Shaping a minibinder for a MerR family regulator

This site on a MerR family transcriptional regulator poses a mixed chemical problem: an aromatic ring and small nonpolar side chains lie among arginines, a lysine and an aspartate. A binder has to cover greasy surface while accommodating the charges beside it.

Target sequence: MDDTLIDIGEVARRSGLAASALRFYERKGLIRAEGRNGLRRAYRPETLERLALISCARDAGFTLSEIAEFLAARPSDERLRARMAAKEREVSQRVDQLTRLRDSLRHAVVCTHDPLVECPEFKQAVRRVPQG

Starting binder, 77 residues: SGSEATIEAFKATAEGFIALAKKKKDLKIIDALMSGVEETYEYVLENFDIKDKEKLESVKDNAMERLMDVMREVRNQ

Here is the predicted structure of the unmutated complex.
């Protein structure tokens, strides 16, 4: 027995997702109810981590179909591993872009140039940000 | 075809729900609209002879994802 199943209302409260979204995810195979707590669906506590992963993947631009394939993948699925590596590269490039922006903003907070856009360090950081 | 016309009517209904969700920006209303999309989808499957069931499901899934996005936007307000 898992120690404690969590009903759909509690999962919704803790994940920030509406119950209708949770039922939709269950229908799509992204999460799985383990039984019922009275008249309500119940889930393993690990479902909360899975929901967080799904949310992160959606933010990174994965479709729900792509996420479902990833969640079902075995380590030996070379096509899916290649797709994941390509997506990791895309996300890494966005992290680099955001990191450069963050550094520019940190500098702008302490910079005394007037106007701030004339700061040489700010202009250099902007030039390094890839377009798109 | 009658099946394609029915799928288009369902799509139009779902688009109306999404528009209302964006206008009202109310979490309870959006939750109800998501339930409404799924209930309408099931009603269409049960009461009409749908040839391209994958297309109908794709329309439903798209509407659900868009309503979840609206809900997230409202929560971030």
């Amino acid at each position: 027995m898992d120690d404690t199943l969590i009903d759909i209302g509690e999962v919704a409260r803790r994940s920030g997702l509406a119950a209708s979204a949770l039922r939709f995810y269950e229908r799509k195979g992204l999460i799985r109810a383990e039984g019922r707590n009275g008249l309500r669906r119940a889930y393993r506590p690990e479902t909360l981590e899975r929901l967080a992963l799904i949310s992160c993947a959606r933010d990174a631009g994965f479709t729900l179909s792509e996420i479902a394939e990833f969640l079902a993948a075995r380590p030996s699925d070379e096509r899916l591993r290649a797709r994941m590596a390509a997506k990791e590269r895309e996300v890494s490039q966005r992290v680099d872009q955001l990191t450069r922006l963050r550094d520019s903003l940190r500098h702008a907070v302490v910079c005394t140039h007037d106007p701030l856009v004339e700061c040489p360090e700010f202009k250099q950081a902007v030039r390094r940000v890839p377009q798109g | 075809s009658g099946s394609e016309a029915t799928i288009e009517a369902f799509k139009a209904t779902a688009e109306g729900f999404i528009a209302l969700a964006k206008k009202k920006k109310d979490l309870k209303i959006i939750d109800a609209l998501m339930s409404g999309v799924e209930e309408t989808y099931e009603y269409v499957l049960e009461n009409f002879d749908i040839k391209d069931k994958e297309k109908l499901e794709s329309v439903k899934d798209n509407a659900m994802e868009r309503l979840m996005d609206v809900m997230r936007e409202v929560r971030n307000q």

Every structure and binding outcome here is computed from a modelled interface, not measured. Each candidate makes one change to the running best binder and is compared with it.

1. Q: Binder D42 would replace E42, which forms a salt bridge from helix 2 to target R27. Say we make this change, E42D: gain, loss, or no real change in binding? A: A predicted gain, and the change is kept. The bridge persists, while binder S35 gains a hydrogen bond to target R23 and binder E38 settles against target F24. Contacts with target A18 and G16 loosen, so the shorter acid may reseat the helix.

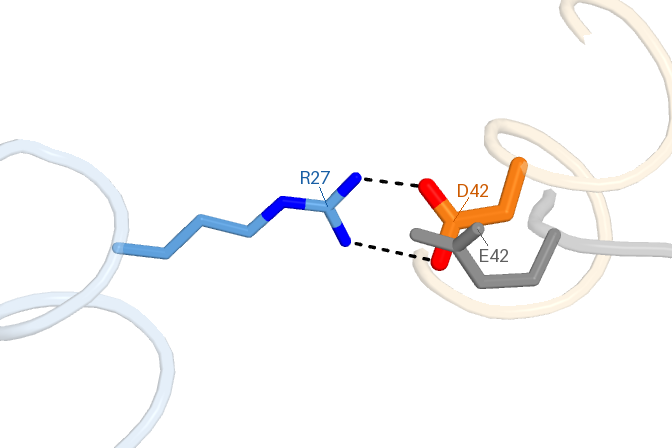
E42D beside target R27, with the old side chain gray, the new one orange and target residues blue. In every panel, a dashed line is a polar contact in that particular model; the text goes by what most predictions agree on, which may be fewer bonds.

2. Q: Binder E38, in helix 2, touches target F24 and pairs with R27. How would E38L change the interaction? A: It likely wouldn't, so E38 stays. Leucine rests against both target residues, perhaps making up for the lost salt bridge with nonpolar contact.

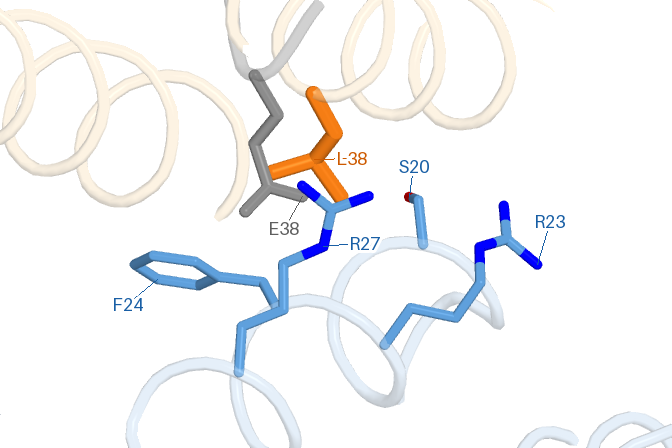
E38L with target S20, R23, F24 and R27.

3. Q: Binder E65, in helix 3, lies against target L64. Is predicted binding gained or reduced with E65L? A: Gained, and the change carries forward. Leucine reaches target F24 and R58 as well as L64, suggesting that this spot suits a nonpolar side chain.

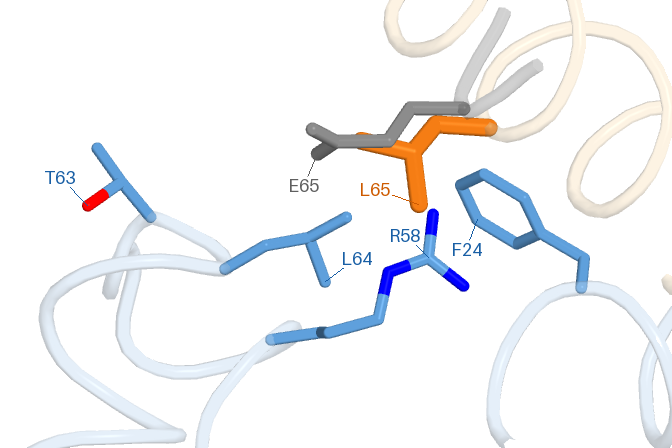
E65L with target F24, R58, T63 and L64.

4. Q: Binder D31, in helix 2, hydrogen-bonds to the side chain and backbone of target S20. Is D31L expected to enhance or reduce affinity? A: Expected to reduce it sharply, so it is dropped. No reliable bound arrangement emerges, plausibly because leucine's side chain cannot make those bonds.

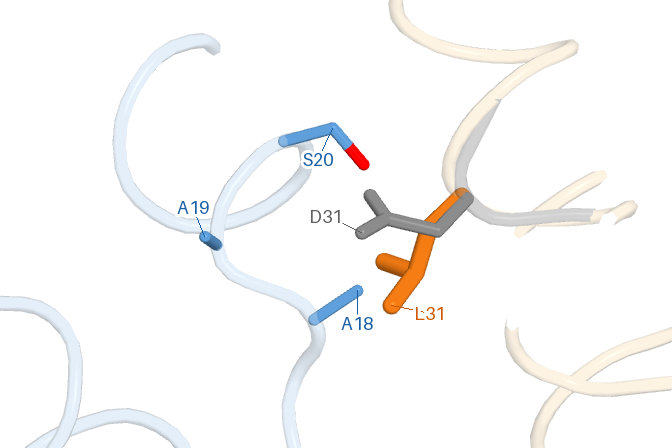
D31L laid onto the earlier design's pose, with target A18, A19 and S20.

5. Q: Binder M64, in helix 3, rests on target F24. Does M64Y tend to improve or spoil binding? A: It is predicted to spoil it badly, and M64 stays. The binder cannot be placed with confidence; a rigid ring may not fit where flexible methionine does.

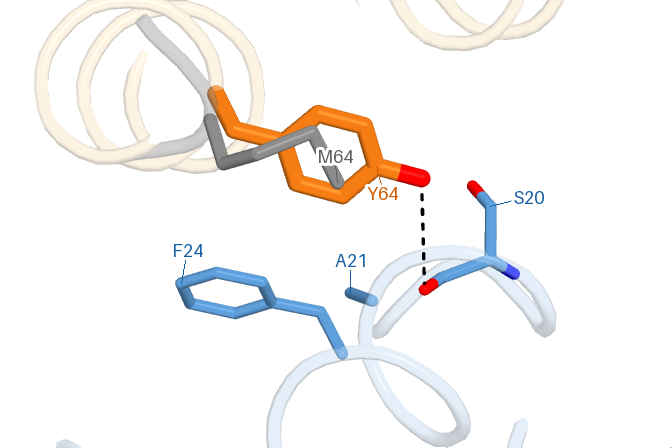
M64Y with target S20, A21 and F24.

6. Q: Say we put E38M into the binder, replacing the glutamate that meets target F24 and R27. Gain, loss, or no real change? A: No real change is predicted, and the running best stands. Methionine touches both residues, so packing may again compensate for the missing charge.

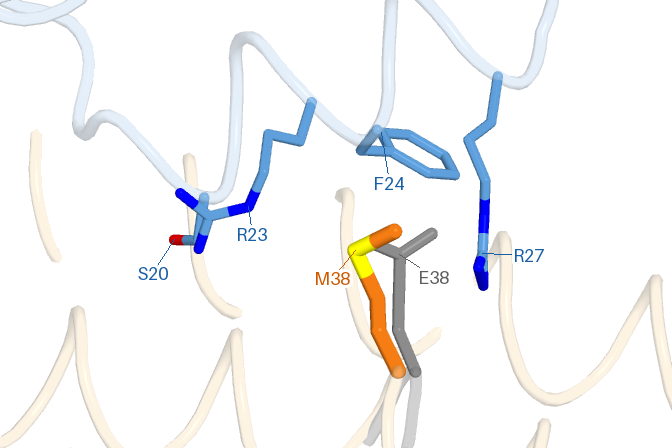
E38M with target S20, R23, F24 and R27.

7. Q: Binder E57, in helix 3, forms a salt bridge with target K28. How would E57D change the interaction? A: It would weaken it in the model, so E57 stays. Aspartate finds no lasting contact, binder E38 leaves target F24, and binder R72 nears the similarly charged target R58. Shorter reach may matter, but so may these wider shifts.

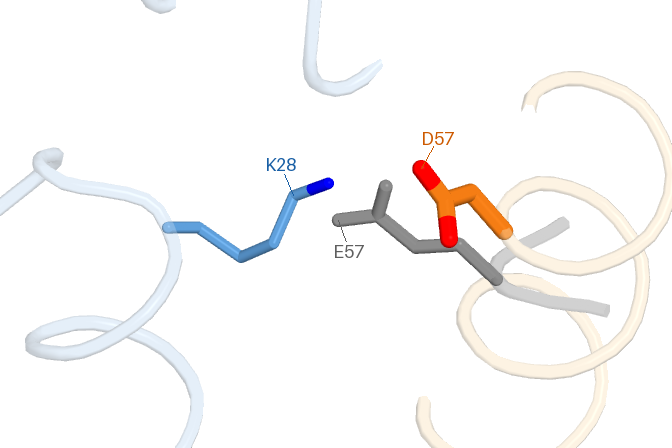
E57D with target K28.

8. Q: Binder M71, in helix 3, touches target A18. Is predicted binding gained or reduced with M71Y? A: Gained, and this candidate becomes the running best. Tyrosine covers target L17 as well as A18, while binder M34 reaches A18 and binder D31 and S35 add hydrogen bonds to target S20. The broad ring probably seats this end more snugly.

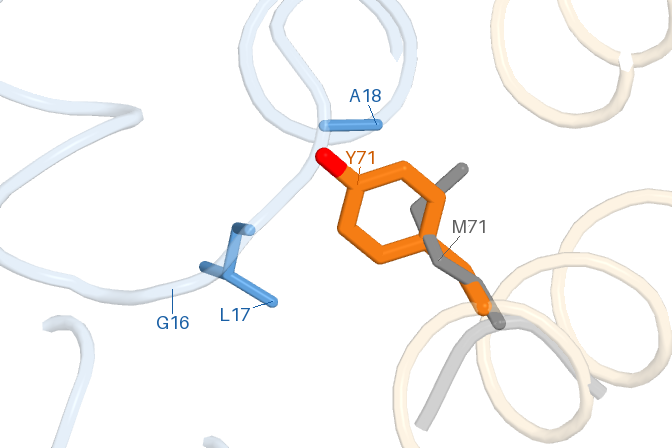
M71Y with target G16, L17 and A18.

9. Q: Binder Y71 now lies across target L17 and A18. Is Y71F expected to enhance or reduce affinity? A: Expected to do neither, so tyrosine stays. Phenylalanine keeps both contacts, suggesting that the ring matters more than its hydroxyl.

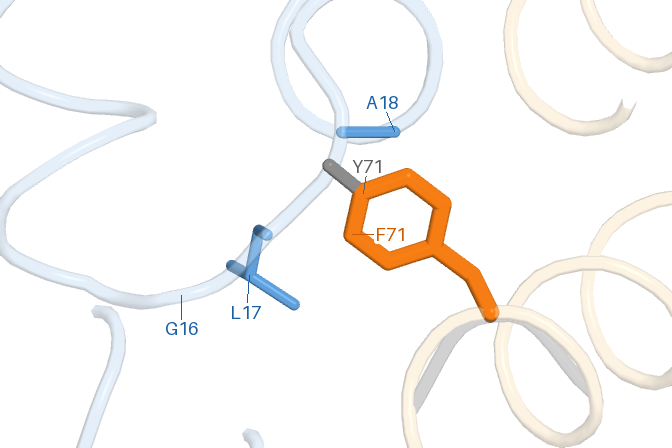
Y71F with target G16, L17 and A18.

10. Q: Binder R72, in helix 3, forms a salt bridge with target D59. Does R72Q tend to improve or spoil predicted binding? A: It seems to do neither, and R72 remains. Glutamine only grazes target G16 and L17, so the bridge probably contributes little overall.

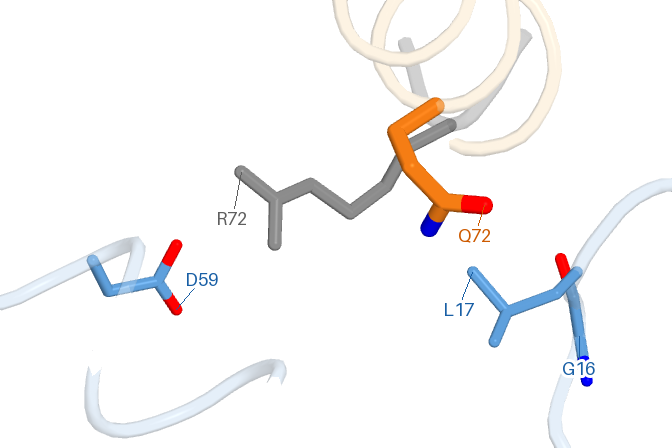
R72Q with target G16, L17 and D59.

11. Q: Say we introduce M64W where the binder's methionine meets target F24. Gain, loss, or no real change? A: A large predicted loss, and the change is dropped. As with tyrosine, no dependable complex emerges, suggesting too little room for a bulky aromatic.

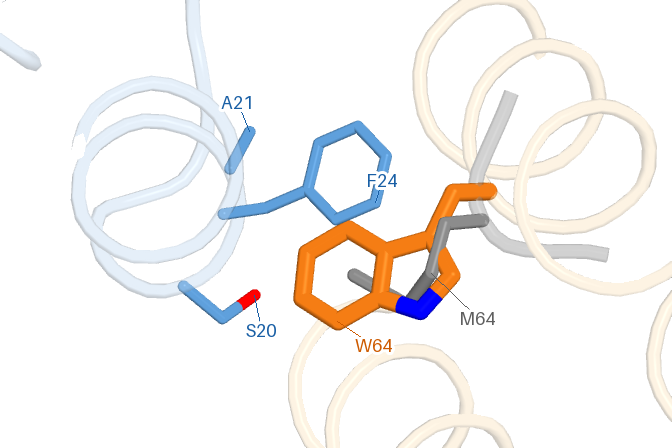
M64W with target S20, A21 and F24.

12. Q: Binder L65 nestles against target F24, R58 and L64, and its backbone hydrogen-bonds to R58. How would L65K change the interaction? A: It is predicted to weaken it greatly, so leucine stays. The binder's placement becomes uncertain. Glutamate was tolerated here, so the likely trouble is positive charge in a greasy spot beside target R58.

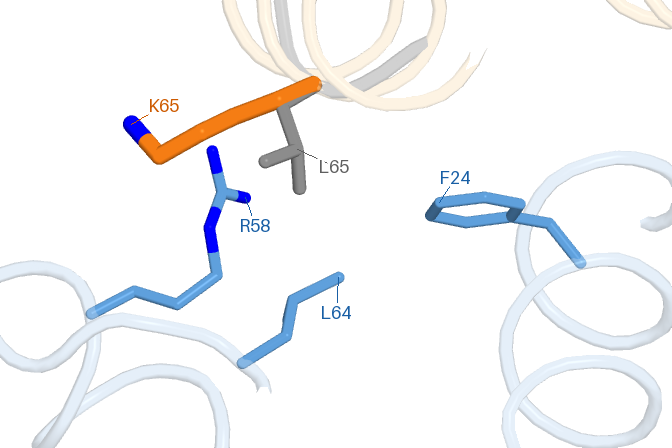
L65K laid onto the earlier design's pose, with target F24, R58 and L64.

13. Q: Binder D31 now touches target A18 besides hydrogen-bonding to S20. Is predicted binding gained or reduced with D31M? A: Reduced, and aspartate stays. Methionine keeps the A18 contact, but both it and binder S35 lack bonds to target S20. As with leucine, nonpolar bulk seems a poor substitute for that network.

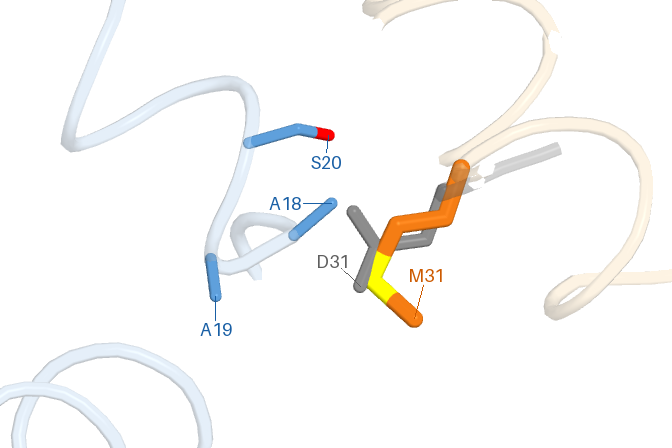
D31M with target A18, A19 and S20.

14. Q: Binder E38 still contacts target F24 and pairs with R27. Is E38A expected to enhance or reduce affinity? A: Expected to do neither, leaving the running best as it is. Alanine merely brushes target R27, which suggests that neither charge nor packing at this position is essential.

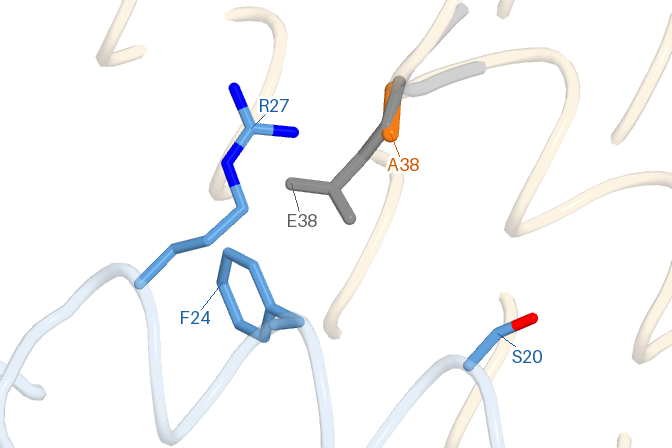
E38A with target S20, F24 and R27.

15. Q: R72E reverses the binder charge that pairs with target D59. Does it tend to improve or spoil binding? A: Neither, by prediction, and it is not kept. Glutamate makes no persistent target contact and may avoid repulsion by facing solvent.

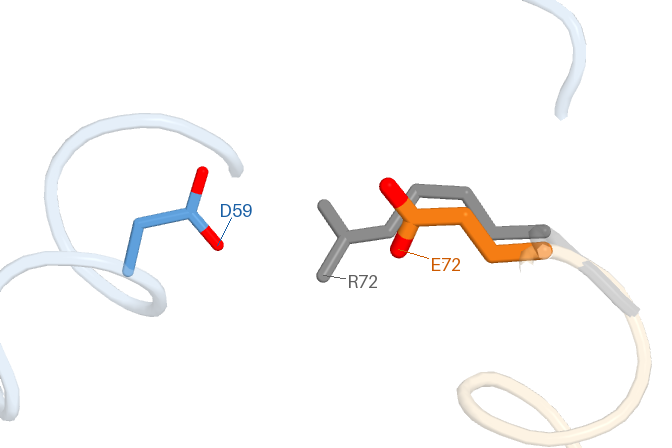
R72E with target D59.

16. Q: Binder D61, in helix 3, lies against target F24 and K28 and forms a salt bridge with the latter. Say we make D61L: gain, loss, or no real change? A: A predicted loss, so D61 stays. Leucine retains F24 but loses K28, and binder L65 loses its backbone bond to target R58. The missing charge pair is a likely cause.

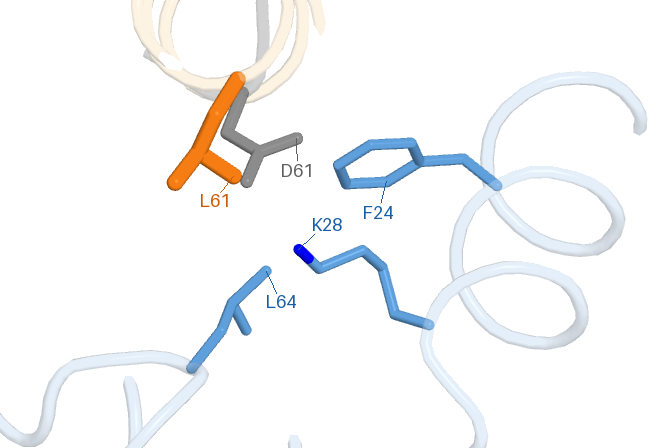
D61L with target F24, K28 and L64.

17. Q: How would D61E, lengthening the binder acid that meets target F24 and K28, change the interaction? A: The prediction is that it wouldn't, and aspartate remains. Glutamate keeps the K28 bridge and touches target F24 and L64, so charge appears to matter more than length here.

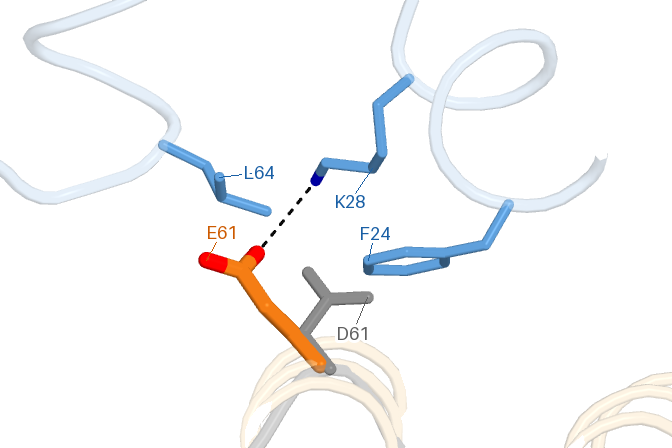
D61E with target F24, K28 and L64.

18. Q: Binder E57 still pairs with target K28. Is predicted binding gained or reduced with E57H? A: Neither; it is about unchanged, and E57 stays. Histidine, like aspartate, has no stable target contact. Losing the bridge therefore cannot by itself account for E57D, and the contacts leave the difference unresolved.

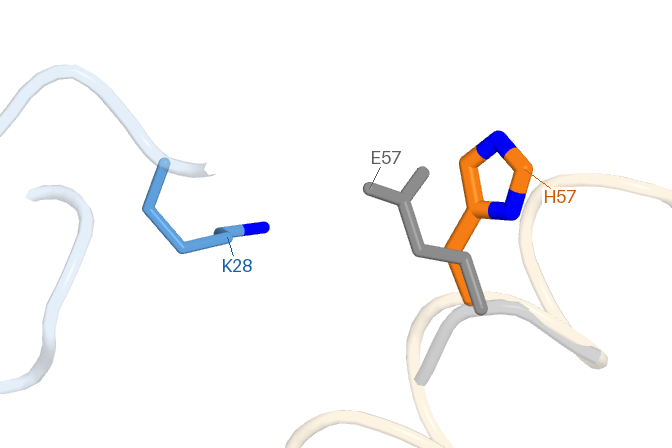
E57H with target K28.

The best design overall carries E42D/E65L/M71Y. It is predicted to bind far better than the starting binder, with a confidently modelled interface.

Final sequence: SGSEATIEAFKATAEGFIALAKKKKDLKIIDALMSGVEETYDYVLENFDIKDKEKLESVKDNAMLRLMDVYREVRNQ

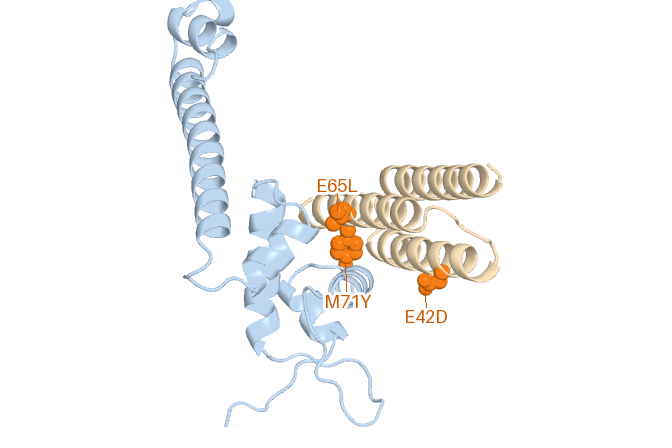
The whole final complex, with the target pale blue, the binder pale orange and the side chains changed by E42D/E65L/M71Y as orange spheres.

The predictions favor a nonpolar core on binder helix 3, where M64, L65 and M68 gather around target F24, although M68 is never varied. Position 64 suits flexible methionine, position 65 suits leucine, and position 71 suits an aromatic ring over target L17 and A18.

Around that core, they favor aspartate at binder position 31 to hydrogen-bond with target S20, aspartate over glutamate at 42 facing target R27, and either acid at 61 facing target K28. Binder positions 38 and 72 tolerate every replacement tried, a reminder that a modelled salt bridge need not be an important one. The binder changes to avoid are nonpolar side chains at 31 or 61, bulky aromatics at 64, lysine at 65 and aspartate at 57.